# Antibody Fv variants against the HTH-type transcriptional regulator IscR

Target, IscR: MLISTKGRYALRVMIDLAEHQADGFIPLRTIAQRQGISEKYLESIIKLLVKAKLLAGLRGKGGGYRLTMAPEQYTVGSILRLTEDSMAPVSCLEPGAEVCSRSGECRTLALWRGLDKVISDYLNGVTLADLMHTDPEGFDYVI

Starting Fv, numbered sequentially along each chain: VH: EVQLVESGGGLVQPGGSLRLSCAASGYTPLLPFQHWVRQAPGKGLEWVARVNSDSGSTSYNQKFKGRFTLSVDNSKNTAYLQMNSLRAEDTAVYYCARQRPDWWGQGTLVTVSS VL: DIQMTQSPSSLSASVGDRVTITCRSSQSVLTLIGKNSLHWYQQKPGKAPKLLIYTASRLGSGVPSRFSGSGSGTDFTLTISSLQPEDFATYFCSQSLRYPVTFGQGTKVEIK

Modelled complex:
């Protein structure tokens, strides 16, 4: 499993919109400039997010994009499930992987299924709100 | 807004079984951790189980020694708690909840008594 | 299991008072991304718990700013800066870093 550039950029876009929620709808060009992402590539990512109803768009003057929900209602896992073809750690665990005739003989299959569950639990345990810029509350990263 | 509604509580004899349901409404597909938490009368909160509805991964409080089974039906946006071999000490309000948990239902009462 | 010890178990206060409640975990609840996996809930009689504070210090949706949380690692505090009539309730802390999810025993805040 590799997290794609699309996945990483989708998270950056979602964080950007979460941190600027008070500004209302934000134009695509503004997001692109802040994040250093080409407008054309950003448009493709935003289309996916709007289609899945994670973002709302408004056309015309004063338009742009915003979150549809509070930042604590989005998990990293749910965002990445939209942008990644598969979150599986190995190809034989991907959706639609039915030609693996060796699944009953694979000594490591239980290991990879366990890793798949750990990855899903980890990513679904992190919300967009958790990634927003904030002063670390007593964390100091030394504890 | 996320709304969670429990059902299936009631009176049951010791050794009996019940199946609790938690129906969710509002936009919840992005909140895959689904919990059950219980509260005995006049007591604190006790976590029962959680399922990750994306992976099917479950975690249970070992206190219940496999008597309880958690499952989900994603097409109905509903979680289920199957409770078997019930004991008097299982008498409690059972809440369903999402995520850490962050969102809670109103609870359903389970009474285990002769 | 991570044990959560809350104090006091009850307190009496008047409207307008500053109230503090403490919660101590038996192990650090700090995550790898720098958030403490510690949460505070309010519960009124006959009602479900309601999230007040998540990740030690972040206000839940719709929660008044008179509520605040602080602390790190194992020691955490919930503060109500000016108690209101609707704040008389029982308060719980919890950790969600490791399963089982565990809760403090609760702090009942009563009218003096």
């Amino acid at each position: 499993m590799l997290i794609s550039t699309k996945g990483r950029y989708a998270l950056r876009v979602m964080i950007d919109l979460a941190e600027h929620q008070a500004d209302g709808f934000i134009p695509l060009r503004t997001i692109a400039q802040r994040q250093g992402i080409s407008e054309k590539y950003l448009e493709s990512i935003i289309k996916l997010l709007v289609k899945a109803k994670l973002l709302a768009g408004l056309r015309g003057k004063g338009g742009g994009y915003r979150l549809t929900m509070a930042p604590e209602q989005y998990t990293v896992g749910s965002i990445l499930r939209l942008t990644e073809d598969s979150m599986a750690p190995v190809s034989c665990l991907e959706p639609g992987a039915e030609v693996c005739s060796r699944s009953g003989e694979c000594r490591t299959l239980a290991l990879w299924r366990g890793l798949d569950k750990v990855i899903s639990d980890y990513l679904n345990g992190v919300t967009l709100a958790d990634l927003m810029h904030t002063d670390p509350e007593g964390f100091d990263y030394v504890i | 807004e996320v709304q969670l509604v429990e059902s299936g509580g009631g009176l049951v004899q010791p050794g009996g079984s019940l199946r609790l349901s938690c129906a969710a409404s509002g936009y919840t597909p992005l909140l895959p951790f689904q919990h059950w938490v219980r509260q005995a009368p006049g007591k604190g909160l006790e976590w029962v189980a959680r399922v990750n509805s994306d992976s099917g991964s479950t975690s249970y409080n070992q206190k219940f020694k496999g008597r309880f089974t958690l499952s989900v039906d994603n097409s109905k946006n509903t979680a289920y708690l199957q409770m078997n071999s019930l004991r008097a000490e299982d008498t409690a309000v059972y809440y369903c909840a999402r995520q850490r948990p962050d969102w809670w239902g109103q609870g359903t009462l389970v009474t285990v008594s002769s | 299991d991570i044990q959560m010890t809350q104090s006091p178990s009850s307190l009496s206060a008047s409207v307008g008072d500053r109230v503090t409640i403490t919660c101590r975990s038996s192990q650090s609840v700090l995550t790898l991304i720098g958030k403490n996996s510690l949460h505070w809930y309010q519960q009124k009689p006959g009602k479900a718990p309601k999230l007040l504070i998540y990740t030690a210090s972040r206000l839940g949706s719709g929660v008044p700013s008179r509520f605040s949380g602080s602390g790190s690692g194992t020691d955490f505090t919930l503060t109500i800066s000016s108690l209101q009539p609707e704040d008389f309730a029982t308060y719980f802390c919890s950790q969600s870093l490791r399963y089982p999810v565990t809760f403090g025993q609760g702090t009942k805040v009563e009218i003096k």

All structures and outcomes below were predicted by a model, and none was checked at the bench.

## The edges of the site and light CDR-L1

The first variant was light S57Y, at a CDR-L2 serine with no steady target contact. It performed on a par with the starting sequence in silico. The tyrosine found no lasting partner either, so its ring apparently added nothing.

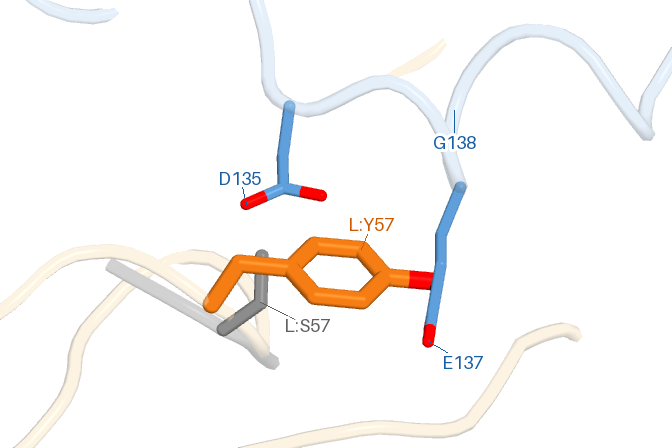
Light S57Y near target D135, E137 and G138, with the old side chain gray, the new one orange and target residues blue. Each close-up shows one of several predicted models, with close polar atoms joined by dashes; the discussion ignores those that don't recur across predictions.

Next came heavy Y27F/S57D. Y27, in CDR-H1, hydrogen-bonded to the backbone of target A52 and lay against M69, while S57, in CDR-H2, touched target K117 and hydrogen-bonded to D121. The computed result was a draw. F27 lost its hold on the target, and D57 formed a salt bridge with target K117 but sat close to the negative D121, so attraction and repulsion may have cancelled. Elsewhere, the heavy L30 backbone gained a hydrogen bond to target T75, and light Y54 moved from target A129 to E72.

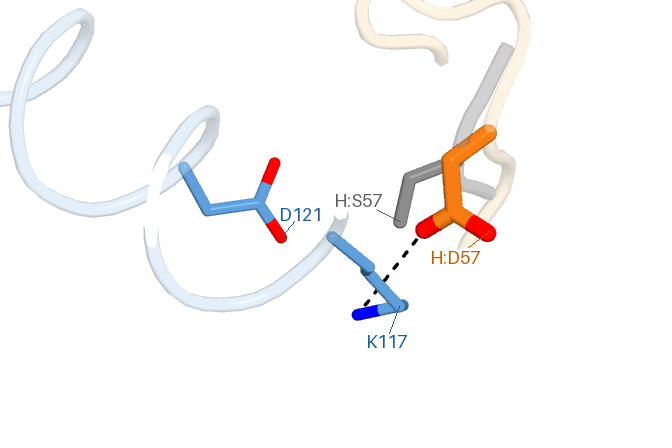
Heavy S57D with target K117 and D121.

Light I33F/G34V altered CDR-L1, where I33 rested on target V126 and G34 had no stable contact. This variant underperformed badly in silico, and the model could not place it reliably on the target. The ring may have been too bulky, or the loop may have needed glycine's flexibility, but the two effects could not be separated.

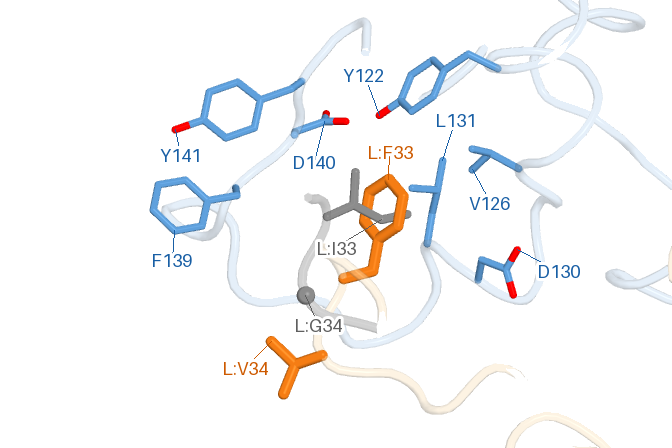
Light I33F/G34V with target residues including Y122, V126, D130 and L131.

Further along that loop came light K35R/N36Y. K35 lay against target D130, and N36 made no persistent contact. The pair outperformed the starting sequence in silico and became the parent sequence for the following variants. R35 kept the D130 contact, hydrogen-bonded to the backbone of target D130 and M132, and formed a salt bridge with D135. Light R58 also reached the target M132 backbone. Arginine's broad, charged tip can donate hydrogen bonds in several directions, which plausibly suited this acidic stretch. Y36 stayed unengaged, although an indirect contribution remained possible.

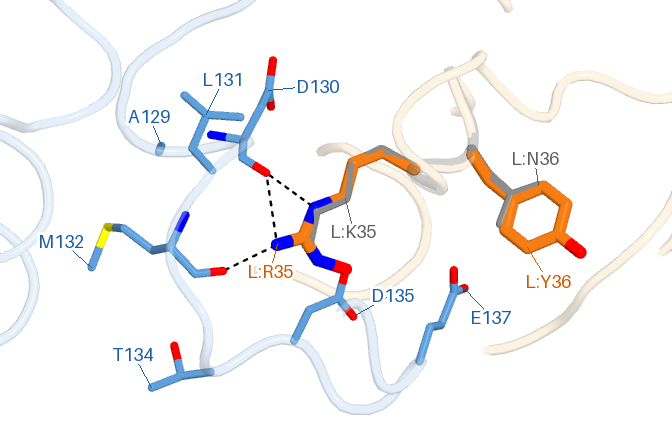
Light K35R/N36Y with target residues including D130, M132 and D135.

Light G60L added a side chain at a CDR-L2 position that had no regular partner. In silico, it tied with the parent sequence. The leucine touched target E72, but a greasy group against a charged surface residue probably offered little.

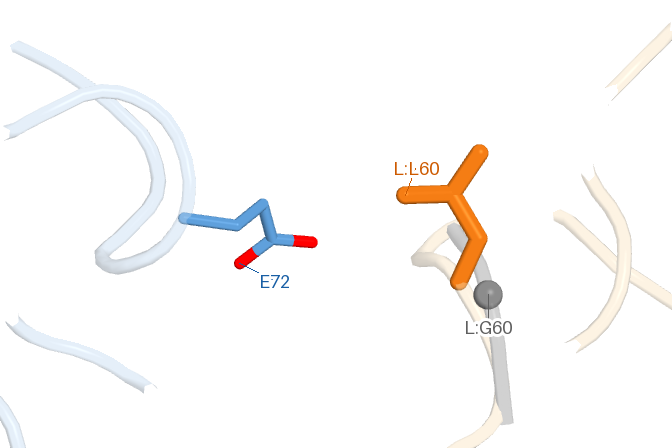
Light G60L with target E72.

In heavy Y27R with light Y36F, the heavy tyrosine had been resting on target M69 and the light one had no firm contact. Predicted performance was essentially unchanged. R27 still lay against M69, and F36 remained free, suggesting that neither tyrosine hydroxyl was essential.

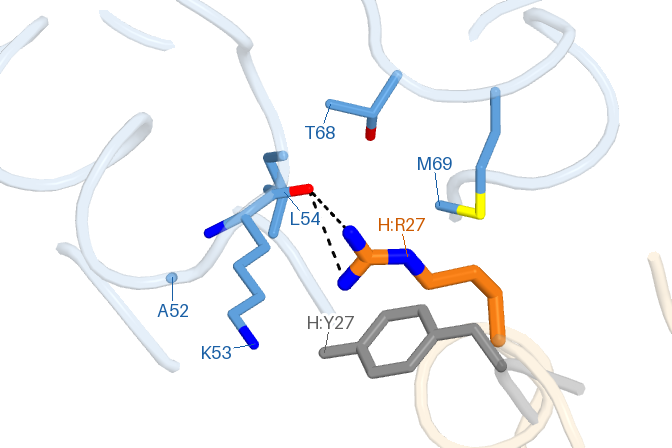
Heavy Y27R with target A52, K53, L54, T68 and M69.

## Heavy CDR-H2 and light position 35

Heavy S57Y was combined with light R35I. The serine had contacted target K117 and D121, and the arginine had engaged target D130, M132 and D135. The variant underperformed the parent sequence by a wide margin in silico. No trustworthy binding pose emerged, so there were no new contacts to read. Isoleucine could not have supplied arginine's charge or side-chain hydrogen bonds, and tyrosine may have crowded the serine's site; either could have been responsible.

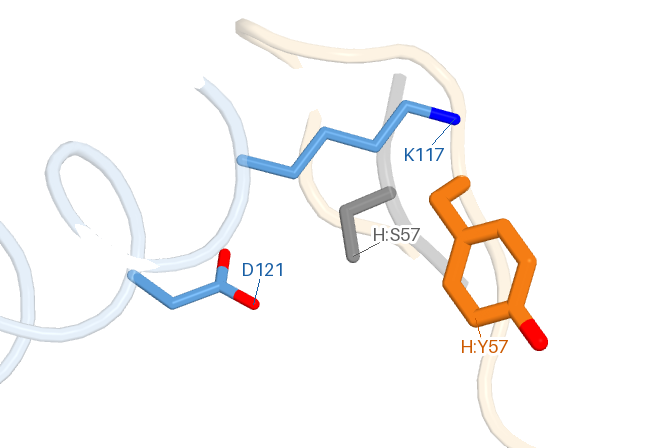
Heavy S57Y, overlaid on the pose of the parent sequence, with target K117 and D121.

Heavy S57N replaced that same serine, with its K117 contact and D121 hydrogen bond on the target, by itself. The model rated it level with the parent sequence. Asparagine kept the K117 contact without the hydrogen bond, so that bond alone appeared dispensable.

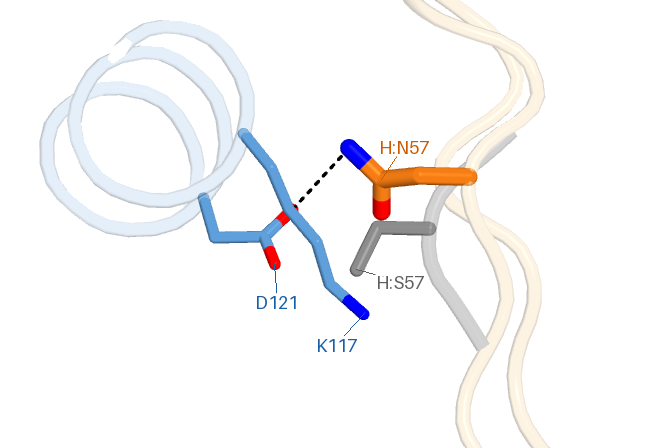
Heavy S57N with target K117 and D121.

Another variant paired heavy S55T with light R35G. S55 only grazed target K117, S120 and D121, whereas R35 held target D130, M132 and D135. In silico, the pair underperformed severely. T55 merely brushed target S120, and G35 had no steady contact. Hydrogen bonds from heavy N52 to target N124 and from heavy S57 to D121 disappeared, as did the packing of light I33 on target V126. Losing the arginine was the likelier cause, as both variants that removed it fared poorly, though the threonine might also have disturbed CDR-H2.

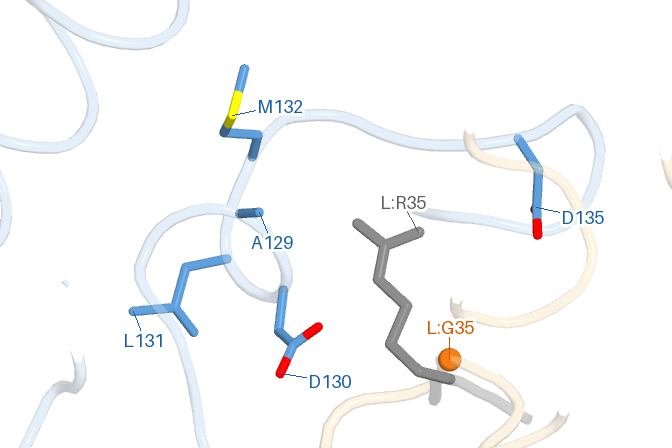
Light R35G with target A129, D130, L131, M132 and D135.

## Heavy CDR-H1, CDR-H3 and light CDR-L2

Heavy L30T was tried with light S57D. L30 nestled among target L54, M69, Y74 and S78, while light S57 skimmed target D135 and P136. The variant matched the parent sequence in silico. T30 kept only S78 from that patch but hydrogen-bonded to the target Q73 backbone, and D57 made no lasting contact. Heavy Y27 picked up target K53, L54 and the A52 backbone, perhaps making up for the lost leucine packing.

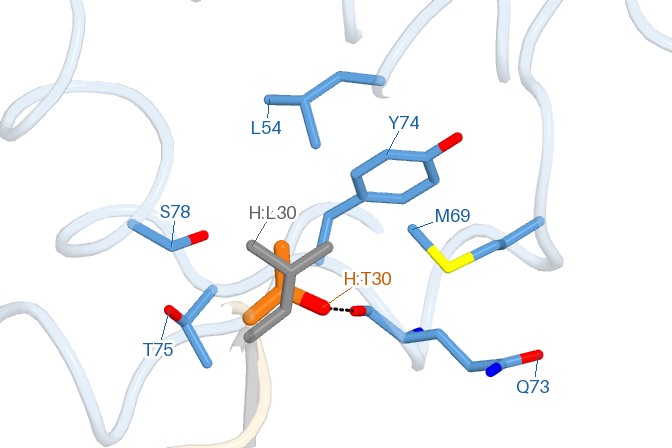
Heavy L30T with target L54, M69, Q73, Y74, T75 and S78.

Heavy D102T changed a CDR-H3 aspartate that had no steady contact with the target. It outperformed the parent sequence in silico and was carried forward as the new parent. The threonine did not engage the target either, but nearby heavy R100 gained a salt bridge with target E72 and a hydrogen bond to T127, and light R58 settled against target P136. Removing a negative charge may have freed R100 to reach the target, or eased the approach to an acidic surface.

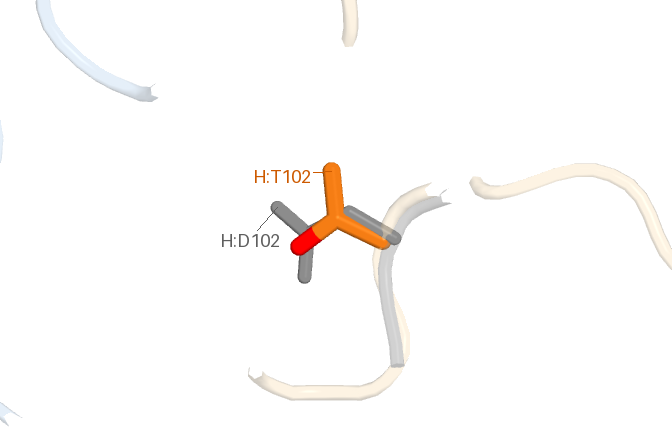
Heavy D102T, with no target residue near enough to be drawn.

Light S57N revisited the CDR-L2 serine, which had no stable partner in this parent sequence. It made no real difference in silico. Like tyrosine and aspartate before it, asparagine formed no steady contact, marking this as a probably tolerant position.

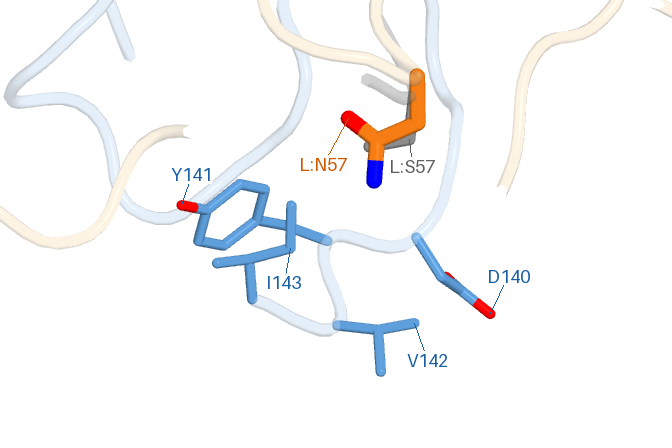
Light S57N near target D140, Y141, V142 and I143.

Heavy L30M replaced the leucine that lay on target L54, M69, Y74 and S78 and whose backbone hydrogen-bonded to T75. The two sequences performed about equally in the model. Methionine traded target M69 for I79 and kept the rest, as might be expected of a flexible hydrophobic side chain of similar size.

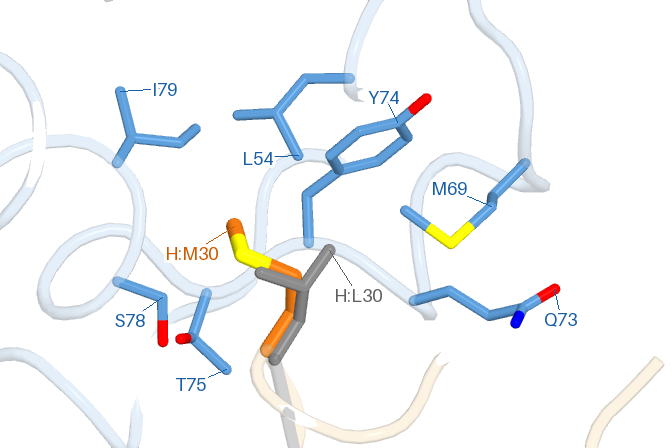
Heavy L30M with target residues including L54, M69, Y74, S78 and I79.

## Around target D121 and N124

In heavy P32L/R50Y, the CDR-H1 proline had rested on target N124 and the CDR-H2 arginine had formed a salt bridge with target D121. This combination underperformed sharply in silico. L32 still touched N124, and Y50 hydrogen-bonded to target K117 and D121. Heavy S57 switched its hydrogen bond from target D121 to K117, and heavy N52 lost its bond to target N124. Neutral hydrogen bonds may have been a poor substitute for the charge pair, and losing proline may have loosened CDR-H1.

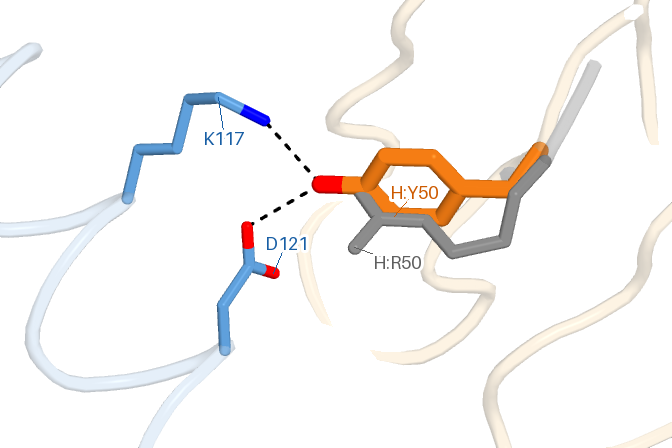
Heavy R50Y with target K117 and D121.

Heavy P32L/D54S changed the same proline on target N124 along with D54, which formed a salt bridge with target R81 and a hydrogen bond to N124. The variant underperformed the parent sequence in silico. L32 kept its contact, but S54 only brushed R81 and N124, and heavy R50 ended up near the similarly charged target K117. A short, neutral serine was probably unable to do the aspartate's job, although the proline replacement may have shared the blame.

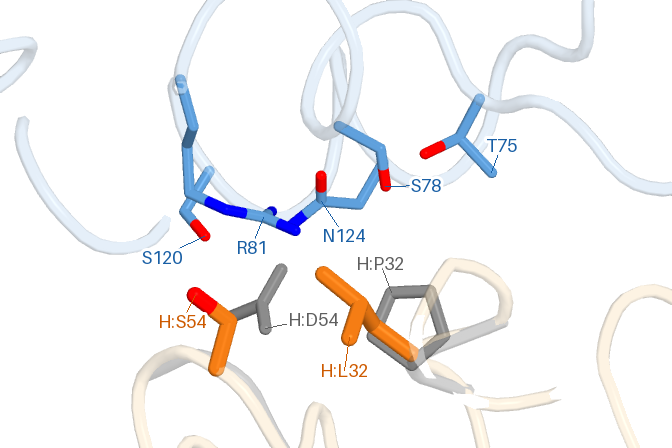
Heavy P32L/D54S with target T75, S78, R81, S120 and N124.

Heavy R50Y was also paired with light L32I. R50 had its salt bridge to target D121, and light L32 made glancing contact with target Y122. In silico, this pair underperformed. I32 packed more fully against Y122, and Y50 touched target D121 and hydrogen-bonded to it and to K117, while heavy S57 lost its D121 bond. Both R50Y variants gave up the salt bridge and fell behind, which pointed to the charge mattering, though R50Y was never tried alone.

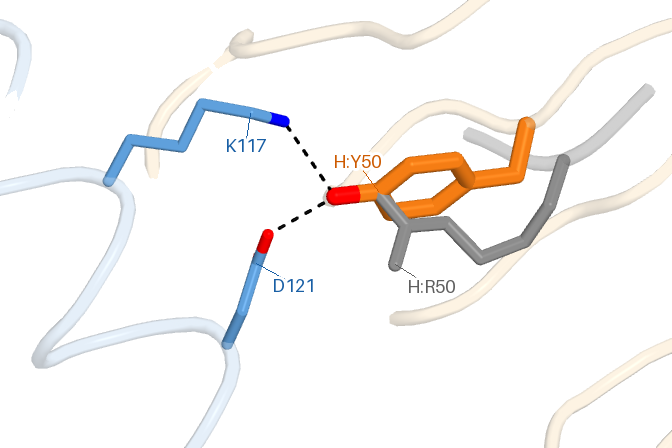
Heavy R50Y with target K117 and D121.

## What IscR wants from a binder

The best design carried light K35R/N36Y and heavy D102T. It far outperformed the starting sequence in silico, with a confidently predicted interface.

Final Fv: VH: EVQLVESGGGLVQPGGSLRLSCAASGYTPLLPFQHWVRQAPGKGLEWVARVNSDSGSTSYNQKFKGRFTLSVDNSKNTAYLQMNSLRAEDTAVYYCARQRPTWWGQGTLVTVSS VL: DIQMTQSPSSLSASVGDRVTITCRSSQSVLTLIGRYSLHWYQQKPGKAPKLLIYTASRLGSGVPSRFSGSGSGTDFTLTISSLQPEDFATYFCSQSLRYPVTFGQGTKVEIK

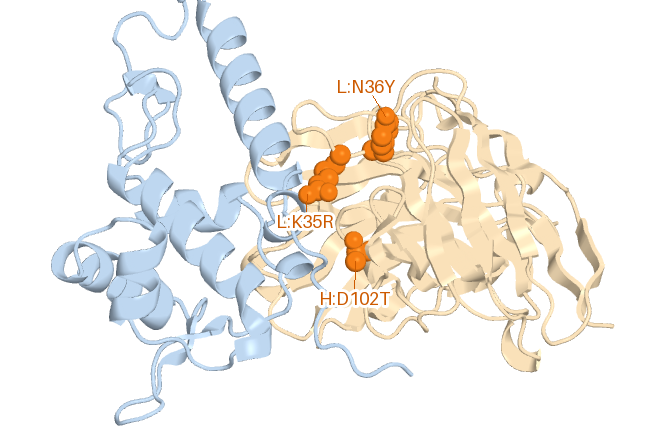
The whole final complex, with the target pale blue, the binder pale orange and side chains that differ from the start shown as orange spheres.

The predictions favored arginines facing the target's acidic residues: heavy R50 at D121, heavy R100 at E72 and D130, and light R35 at D130. In the final model, light R35 and R58 both hydrogen-bonded to the target backbone around M132, though R35 no longer showed its D135 salt bridge. Target R81 called for the opposite charge, supplied by heavy D54, while heavy N52 and Q99 provided neutral hydrogen bonds around target N124.

Hydrophobic packing came from heavy L30 on the target L54/M69/Y74 patch, heavy F33 across target D121, N124 and G125, and light I33 on target V126. Heavy 30 also accepted methionine and, in one pairing, threonine. Heavy 27, light 57 and light 60 looked tolerant, and heavy 57 took small polar residues.

The predictions favored neutral threonine over aspartate at heavy 102. They argued against stripping the charge from light R35, heavy R50 or heavy D54, replacing heavy P32 with leucine, or adding bulk at light 33 and 34 or heavy 57, although each of these warnings rested on paired replacements.